Researcher: The target is methylated-DNA--[protein]-cysteine S-methyltransferase from Corynebacterium: MTHVYLLDSPLGRLGLAGTDQALTQLALPGDELPADATPGTTPLMEEAARQLRAYFAGSPQPFDVPLDYSGQPPFTAAVLCELARVGYGEKLSYGQLAARAGHPAAVRAVGNACARNRLPLFVPCHRVVRSDGSPGNYRGGLTAKRWLLELEAGRGTQTGPAAV

The starting design is a 66-residue minibinder: MRPDIKVLFEQYFRYVRRLLRRGAINKREVRRAYREFYLVLRRKYGRDARTFKFYFRVYIKYLLRA

The two are predicted to dock like this:
Amino acid sequence: MTHVYLLDSPLGRLGLAGTDQALTQLALPGDELPADATPGTTPLMEEAARQLRAYFAGSPQPFDVPLDYSGQPPFTAAVLCELARVGYGEKLSYGQLAARAGHPAAVRAVGNACARNRLPLFVPCHRVVRSDGSPGNYRGGLTAKRWLLELEAGRGTQTGPAAV
Amino acid sequence: MRPDIKVLFEQYFRYVRRLLRRGAINKREVRRAYREFYLVLRRKYGRDARTFKFYFRVYIKYLLRA
């Protein structure tokens, strides 16, 4: 049974979706919630919510909960698995991620895979930037992406981008 | 072997280990949790999940000795 739990964050209201076995989605403000989910939590989702709150409070500890990549094409899943290894405060170019995923020529396809990420933060697509250091696109918007990068660089504010 | 299945399996192992260490589940519940997880993997991934049957046995054995 997939459940959805709403929580407040510096990015706004988030929708956390999951089962007893894994997280299935983190909906950013503006994303649609899963149509088939029922309100509620599982112990796994409560642990994930605790990790999210710690992250927004400035904890550098990596997220460590099971993530469900099912329904993603194998290339997309491989890219997202490599992306999940990019640590707190680290940044990677799209080209570097393509090389780590075993497809160094596939930079545009890697960008598309990042855009398909249904588990932002847990799979840190905000940590992938252009080779010139500019942020590139982000499903949550560039203001949110910049805010997350500043938080991880130790320059974060206590107020989120939604308070601006 | 699909890297996404391997990662999910390893994450689930660490999650169950944390629950056991915290006393949030007992050893009987570990066996039940892994059986259900394996059945979910087989339903979603079919033959690709079958390669993990040996790893389930090894990791369950490790968890239950801790």
């Amino acid at each position: 049974m997939t459940h959805v739990y709403l929580l407040d964050s510096p990015l706004g209201r988030l929708g956390l979706a999951g089962t007893d076995q894994a997280l299935t989605q983190l909906a950013l403000p503006g994303d649609e919630l899963p149509a088939d989910a029922t309100p509620g939590t599982t112990p796994l989702m409560e642990e994930a919510a605790r990790q999210l709150r710690a992250y927004f409070a400035g904890s550098p500890q990596p997220f460590d909960v099971p993530l469900d990549y099912s329904g993603q094409p194998p290339f997309t899943a491989a890219v997202l698995c490599e992306l999940a290894r990019v640590g707190y405060g680290e940044k990677l170019s799209y080209g570097q991620l393509a090389a780590r995923a075993g497809h160094p020529a596939a930079v545009r396809a890697v960008g598309n895979a990042c855009a398909r990420n249904r588990l932002p933060l847990f799979v840190p697509c905000h940590r992938v930037v252009r080779s010139d250091g500019s942020p590139g696109n982000y499903r949550g918007g560039l203001t949110a992406k910049r805010w997350l990068l500043e938080l991880e660089a130790g320059r974060g504010t206590q107020t989120g981008p939604a308070a601006v | 072997m699909r890297p996404d299945i391997k990662v999910l399996f390893e994450q689930y192992f660490r999650y169950v280990r944390r629950l056991l260490r915290r006393g949030a589940i007992n050893k009987r519940e570990v066996r039940r949790a892994y059986r259900e997880f394996y059945l979910v993997l087989r339903r979603k991934y079919g033959r690709d999940a079958r390669t993990f049957k040996f790893y389930f046995r090894v990791y369950i054995k490790y968890l239950l000795r801790a």

Where does it sit?

Modeller: Its first two helices lie across the target's loops at Asp20 to Ala22 and Asp64 to Pro73, reaching helical residues such as Leu44, Glu47 and Ala77. All structures and binding outcomes here are computed, not measured. Each round modifies the best design so far, called the reference.

Researcher: How does binding shift, if at all, with E36R and K44N?

Modeller: Predicted binding shifts upward, and both substitutions carry forward. On binder helix 2, Glu36 only grazes target Gln21, whereas Arg36 forms a salt bridge with target Asp20. Asn44 trades lysine's salt bridge to target Asp68 for a hydrogen bond, still resting against Ser70. Either change could be responsible.

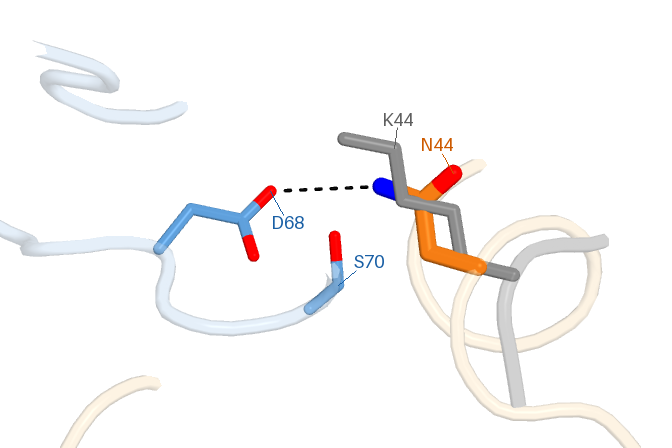
K44N beside target Asp68 and Ser70, with the old side chain gray, the new one orange and target residues blue. Dashes in these pictures mark polar contacts in a single prediction; the discussion ignores those that don't recur across predictions.

Researcher: Does F37L weaken binding?

Modeller: Yes, it is predicted to. Both side chains lie against target Gln21 from helix 2, so the contacts leave this unexplained. Perhaps leucine covers the glutamine less well than a flat ring.

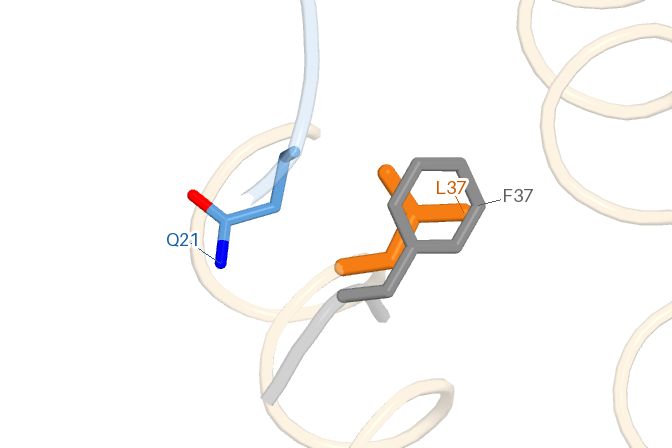
F37L beside target Gln21.

Researcher: I need a binder at least as good as the reference. Does D4P clear that bar?

Modeller: No, its predicted binding falls far short. Binder Asp4, early in helix 1, nestles against target Tyr69 and Ala77, while the variant has no dependable placement. Something particular to aspartate's small, charged side chain may be needed here.

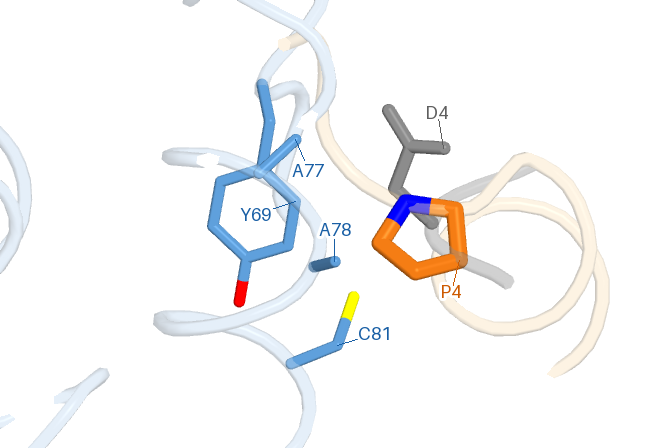
D4P laid onto the earlier pose, near target Tyr69, Ala77, Ala78 and Cys81.

Researcher: Can Q11E with R22Q be regarded as beneficial?

Modeller: No, the pair is computed to be highly detrimental, leaving the docking uncertain. On helix 1, Gln11 touches target Val65 and Pro66 and hydrogen-bonds to Leu67's backbone. Arg22 pairs with target Glu47, though near the like-charged Arg50. Glutamate lacks glutamine's hydrogen-bond donor, and neutralizing Arg22 forfeits a salt bridge, so either might matter.

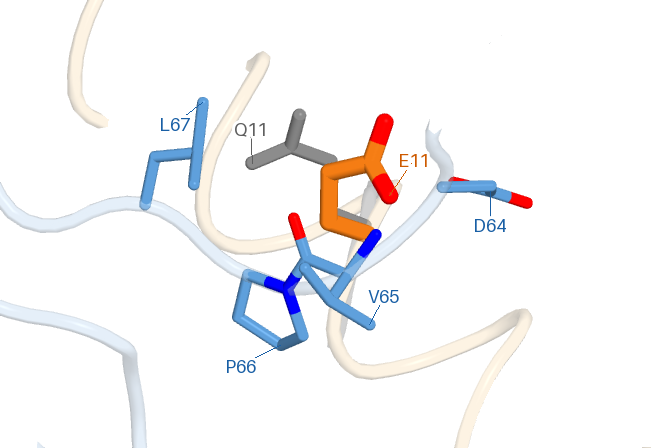
Q11E laid onto the earlier pose, near target Asp64 to Leu67.

Researcher: How should Q11R with R14H rank?

Modeller: Far below the reference in predicted binding, with no reliable pose. Arginine may fit poorly where Gln11 meets the target backbone. Histidine, shorter and mostly neutral, is unlikely to reproduce binder Arg14's salt bridge to target Asp64. The two effects cannot be separated.

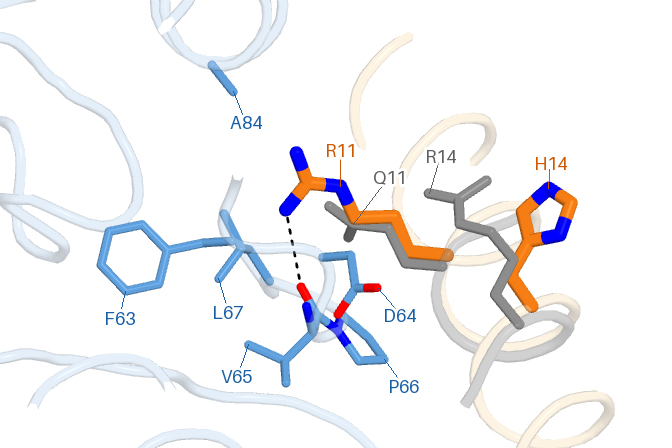
Q11R and R14H near target Phe63 to Leu67 and Ala84.

Researcher: Does R2Y with R36I help or hurt?

Modeller: It hurts predicted binding badly, and no convincing complex emerges. Arg2, in the binder's opening loop, only brushes target Gln72, Pro74 and Ala77. Isoleucine cannot make Arg36's salt bridge to target Asp20, but the new tyrosine could also be responsible.

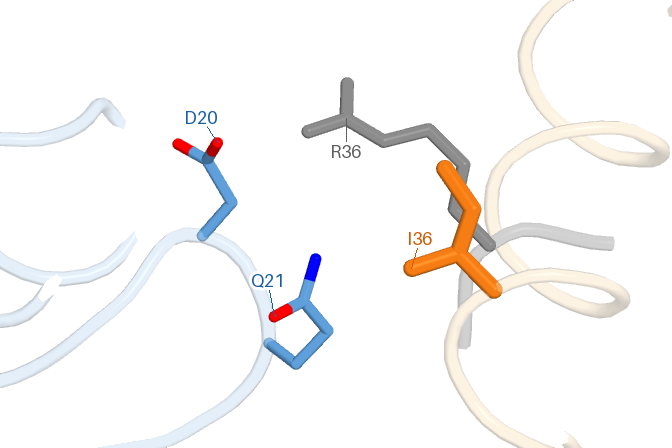
R36I near target Asp20 and Gln21.

Researcher: Which way does Y15Q shift binding?

Modeller: Sharply downward in the prediction, with the binder's position unresolved. Tyr15, on helix 1, lies against target Leu44 and Pro66 and hydrogen-bonds to Leu44's backbone. Glutamine can form hydrogen bonds, but probably lacks the ring's reach and surface.

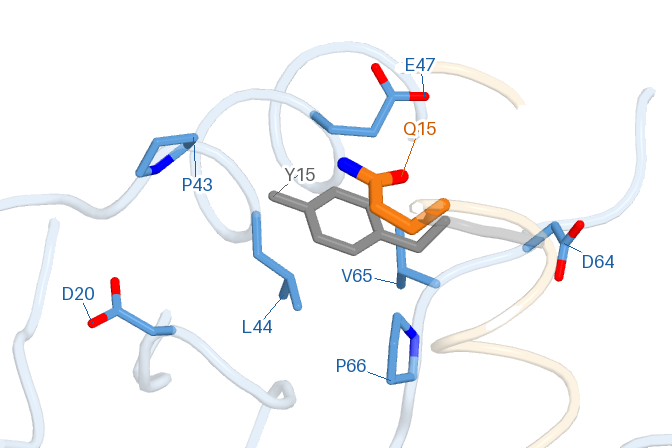
Y15Q laid onto the earlier pose, near target Pro43, Leu44, Glu47 and Pro66.

Researcher: Do R2N and F37Y together weaken binding?

Modeller: Yes, greatly, according to the prediction, which yields no trustworthy pose. Asparagine shortens the lightly contacting binder Arg2, and tyrosine adds a hydroxyl to the ring against target Gln21. That hydroxyl might be hard to accommodate, but neither substitution is isolated.

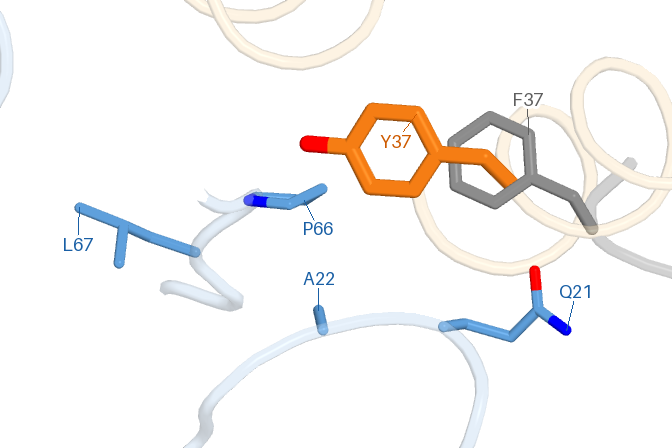
F37Y near target Gln21, Ala22, Pro66 and Leu67.

Researcher: Is Y12D at least as good as the reference?

Modeller: No, it is expected to bind far worse, and its docking is uncertain. Tyr12, on helix 1, spans target Gln21 and Pro66. Aspartate removes that broad surface and brings negative charge toward an acidic region, both plausibly costly.

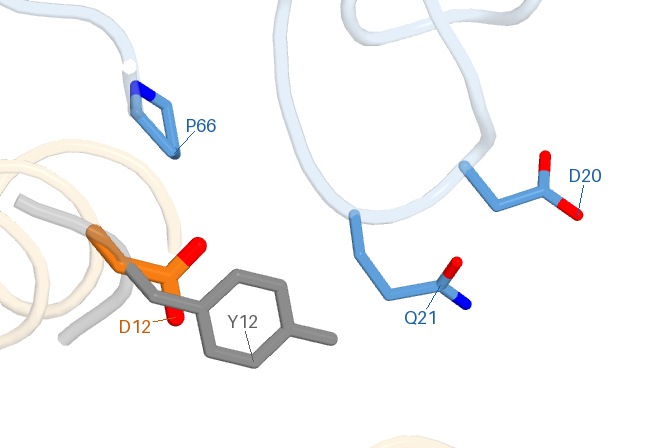
Y12D laid onto the earlier pose, near target Asp20, Gln21 and Pro66.

Researcher: Is Y15I beneficial for engaging the target?

Modeller: No, it is strongly detrimental in the prediction, with no settled pose. Isoleucine is hydrophobic but cannot make tyrosine's hydrogen bond to target Leu44. Together with Y15Q, this suggests the position needs both the ring and its hydroxyl.

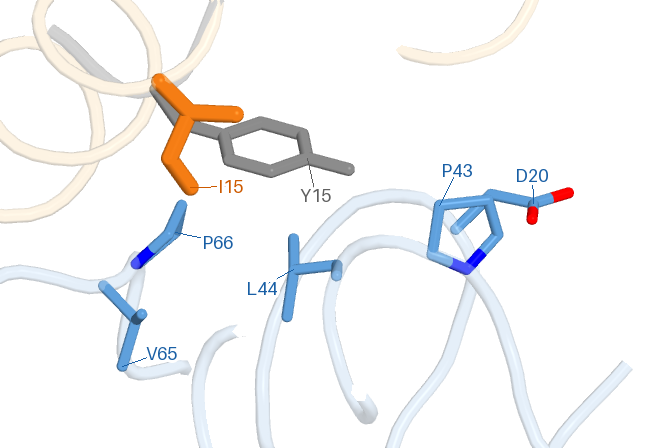
Y15I laid onto the earlier pose, near target Pro43, Leu44, Val65 and Pro66.

Researcher: Where does R14K with Y45V rank?

Modeller: Far below the reference for predicted binding, without a credible placement. Lysine keeps the charge facing target Asp64 but loses arginine's forked tip. On helix 2, Tyr45 leans on target Ser70 and hydrogen-bonds to its backbone and to Asp68, bonds valine's side chain cannot form. Either loss could contribute.

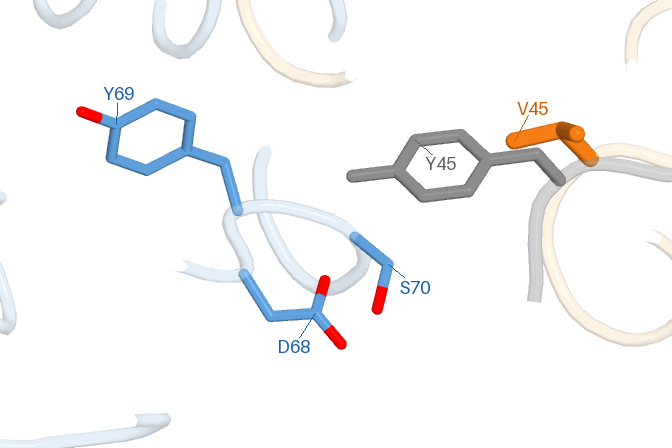
Y45V laid onto the earlier pose, near target Asp68, Tyr69 and Ser70.

Researcher: Does D4Y help or hurt?

Modeller: It is predicted to hurt severely, and the binder finds no clear position. A bulky ring replaces aspartate beside target Tyr69 and Ala77. Since the much smaller proline also fares poorly, losing aspartate may matter more than size.

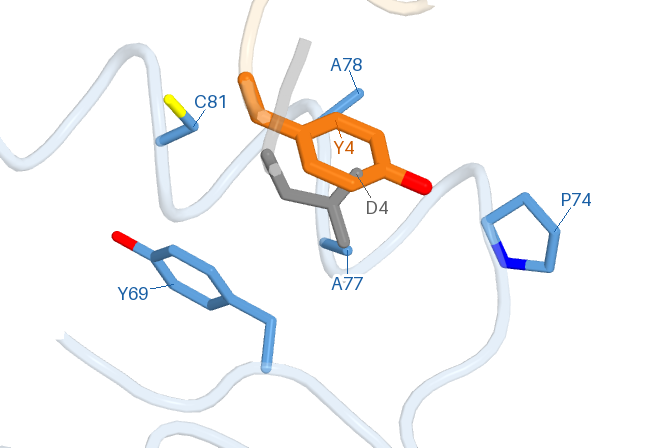
D4Y near target Tyr69, Pro74, Ala77, Ala78 and Cys81.

Researcher: Does F54E shift binding at all?

Modeller: It shifts computed binding upward and joins the reference. Neither phenylalanine nor glutamate at this helix 3 position keeps any consistent contact with the target, so contacts do not explain the gain.

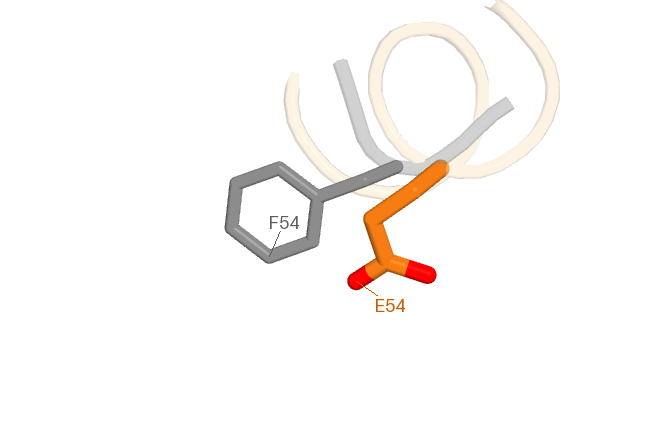
F54E, with no target residue close enough to draw.

Researcher: Does R14A weaken binding?

Modeller: Yes, predicted binding drops steeply and the pose becomes unreliable. Alanine can neither reproduce Arg14's packing against target Asp64 nor form its salt bridge. This single substitution suggests that the arginine matters in its own right.

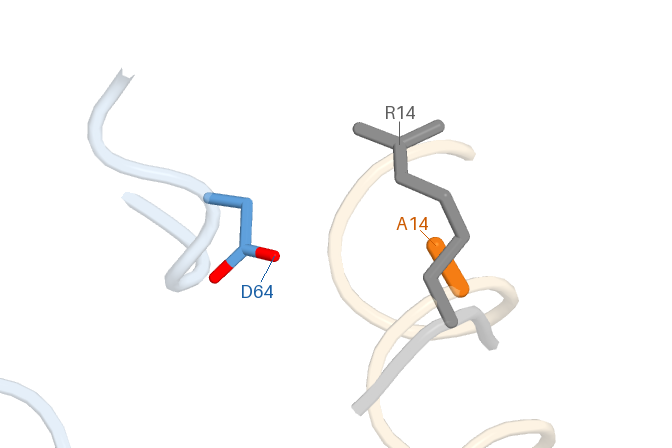
R14A near target Asp64.

Researcher: Does I5A at least match the reference?

Modeller: Yes, it surpasses it in predicted binding and is kept. Neither residue at this helix 1 position stays in touch with the target. Elsewhere, binder Asn44 gains a hydrogen bond to target Ser70, while Tyr45 loses its bond to that residue's backbone. The benefit may be indirect.

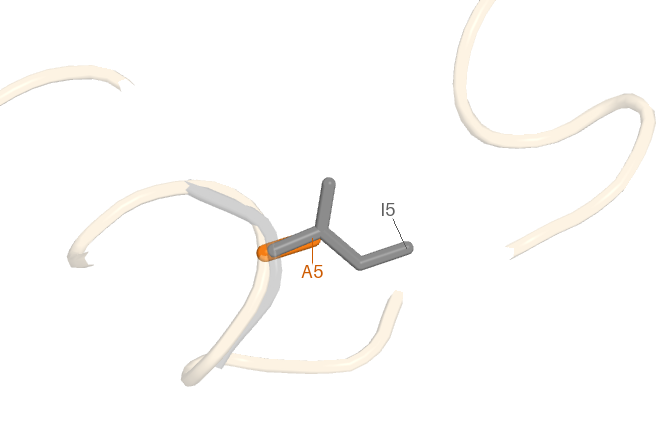
I5A, with no target residue close enough to draw.

Researcher: Can D4A with R36E be counted as beneficial?

Modeller: No, it is predicted to be very detrimental. Ala4 keeps target Tyr69 but loses Ala77. Binder Arg2 loses the hydrogen bonds it now makes to the backbone of target Tyr69 and Gln72, and Pro3 leaves target Ala78, though Tyr45 gains a bond to Asp68. Position 36 merely skims target Gln21 before and after. The losses cluster around position 4, but the pairing prevents firm attribution.

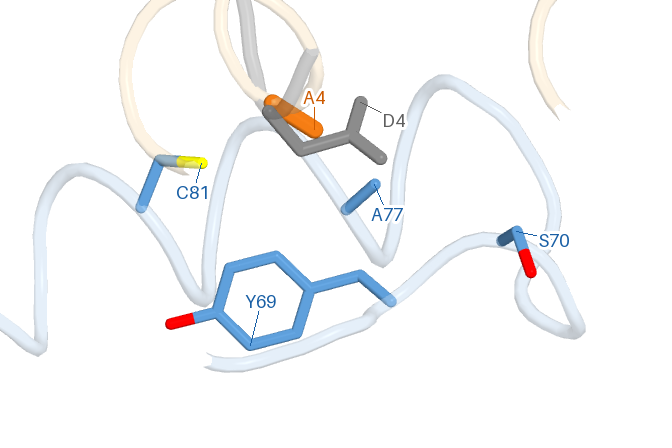
D4A near target Tyr69, Ser70, Ala77 and Cys81.

Researcher: How does D4F rank against the reference?

Modeller: Far below it in computed binding. Phe4 still touches target Tyr69 and Ala77, and binder Tyr45 regains its bond to Ser70's backbone. Yet the same Arg2 bonds and Pro3 contact disappear. Aspartate may therefore help position the binder's N-terminus, which would fit every replacement tried here.

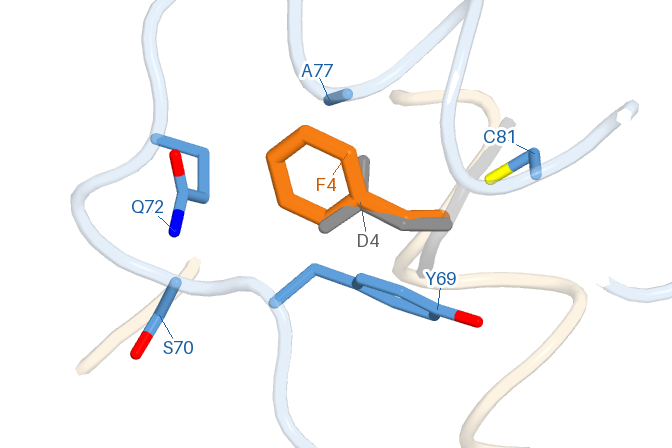
D4F near target Tyr69, Ser70, Gln72, Ala77 and Cys81.

Researcher: Does A24R help or hurt?

Modeller: It hurts predicted binding and is not kept. This binder loop position makes no lasting target contact with either side chain, so the cause is unclear.

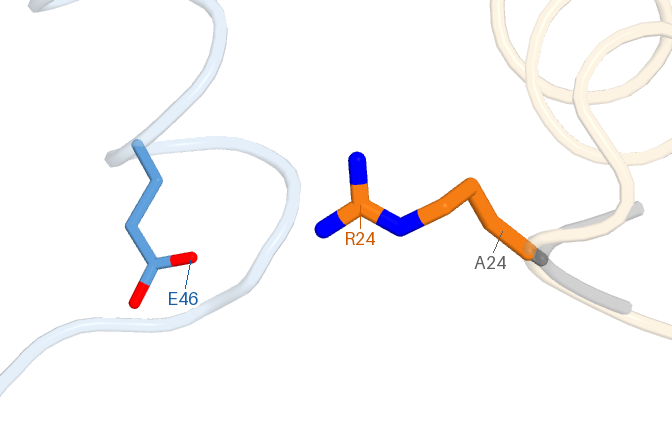
A24R near target Glu46.

Researcher: Which design is best overall?

Modeller: The one carrying I5A, E36R, K44N and F54E. It has a confidently modelled interface and is predicted to bind far better than the start: MRPDAKVLFEQYFRYVRRLLRRGAINKREVRRAYRRFYLVLRRNYGRDARTFKEYFRVYIKYLLRA

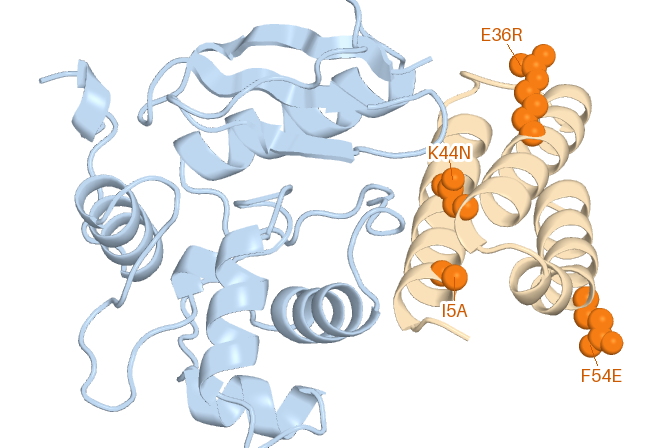
The final complex, with the target pale blue, the binder pale orange and side chains changed from the start as orange spheres.

Researcher: What does this target want from a binder?

Modeller: The predictions favor a first helix that covers target Pro66 with Leu8, Tyr12 and Tyr15, and hydrogen-bonds to target backbone through Gln11 and Tyr15. They favor arginines facing its acids: Arg14 and Arg18 at Asp64, and Arg22 at Glu47. Asp4 suits the spot beside target Tyr69 and Ala77, apparently supporting binder Arg2 and Pro3. On helix 2, Phe37 suits target Gln21, while polar Asn44 and Tyr45 meet the Asp68 to Ser70 stretch.

The evidence is firmest for binder positions 4, 12, 14, 15 and 37, each changed alone. Positions 2, 11, 22, 36, 44 and 45 change only in pairs, and Leu8 and Arg18 are untested. Away from the interface, the predictions prefer Ala5, Ala24 and Glu54. They argue against replacing Asp4, removing Arg14's charge, or exchanging the rings at 12, 15 and 37 for smaller side chains.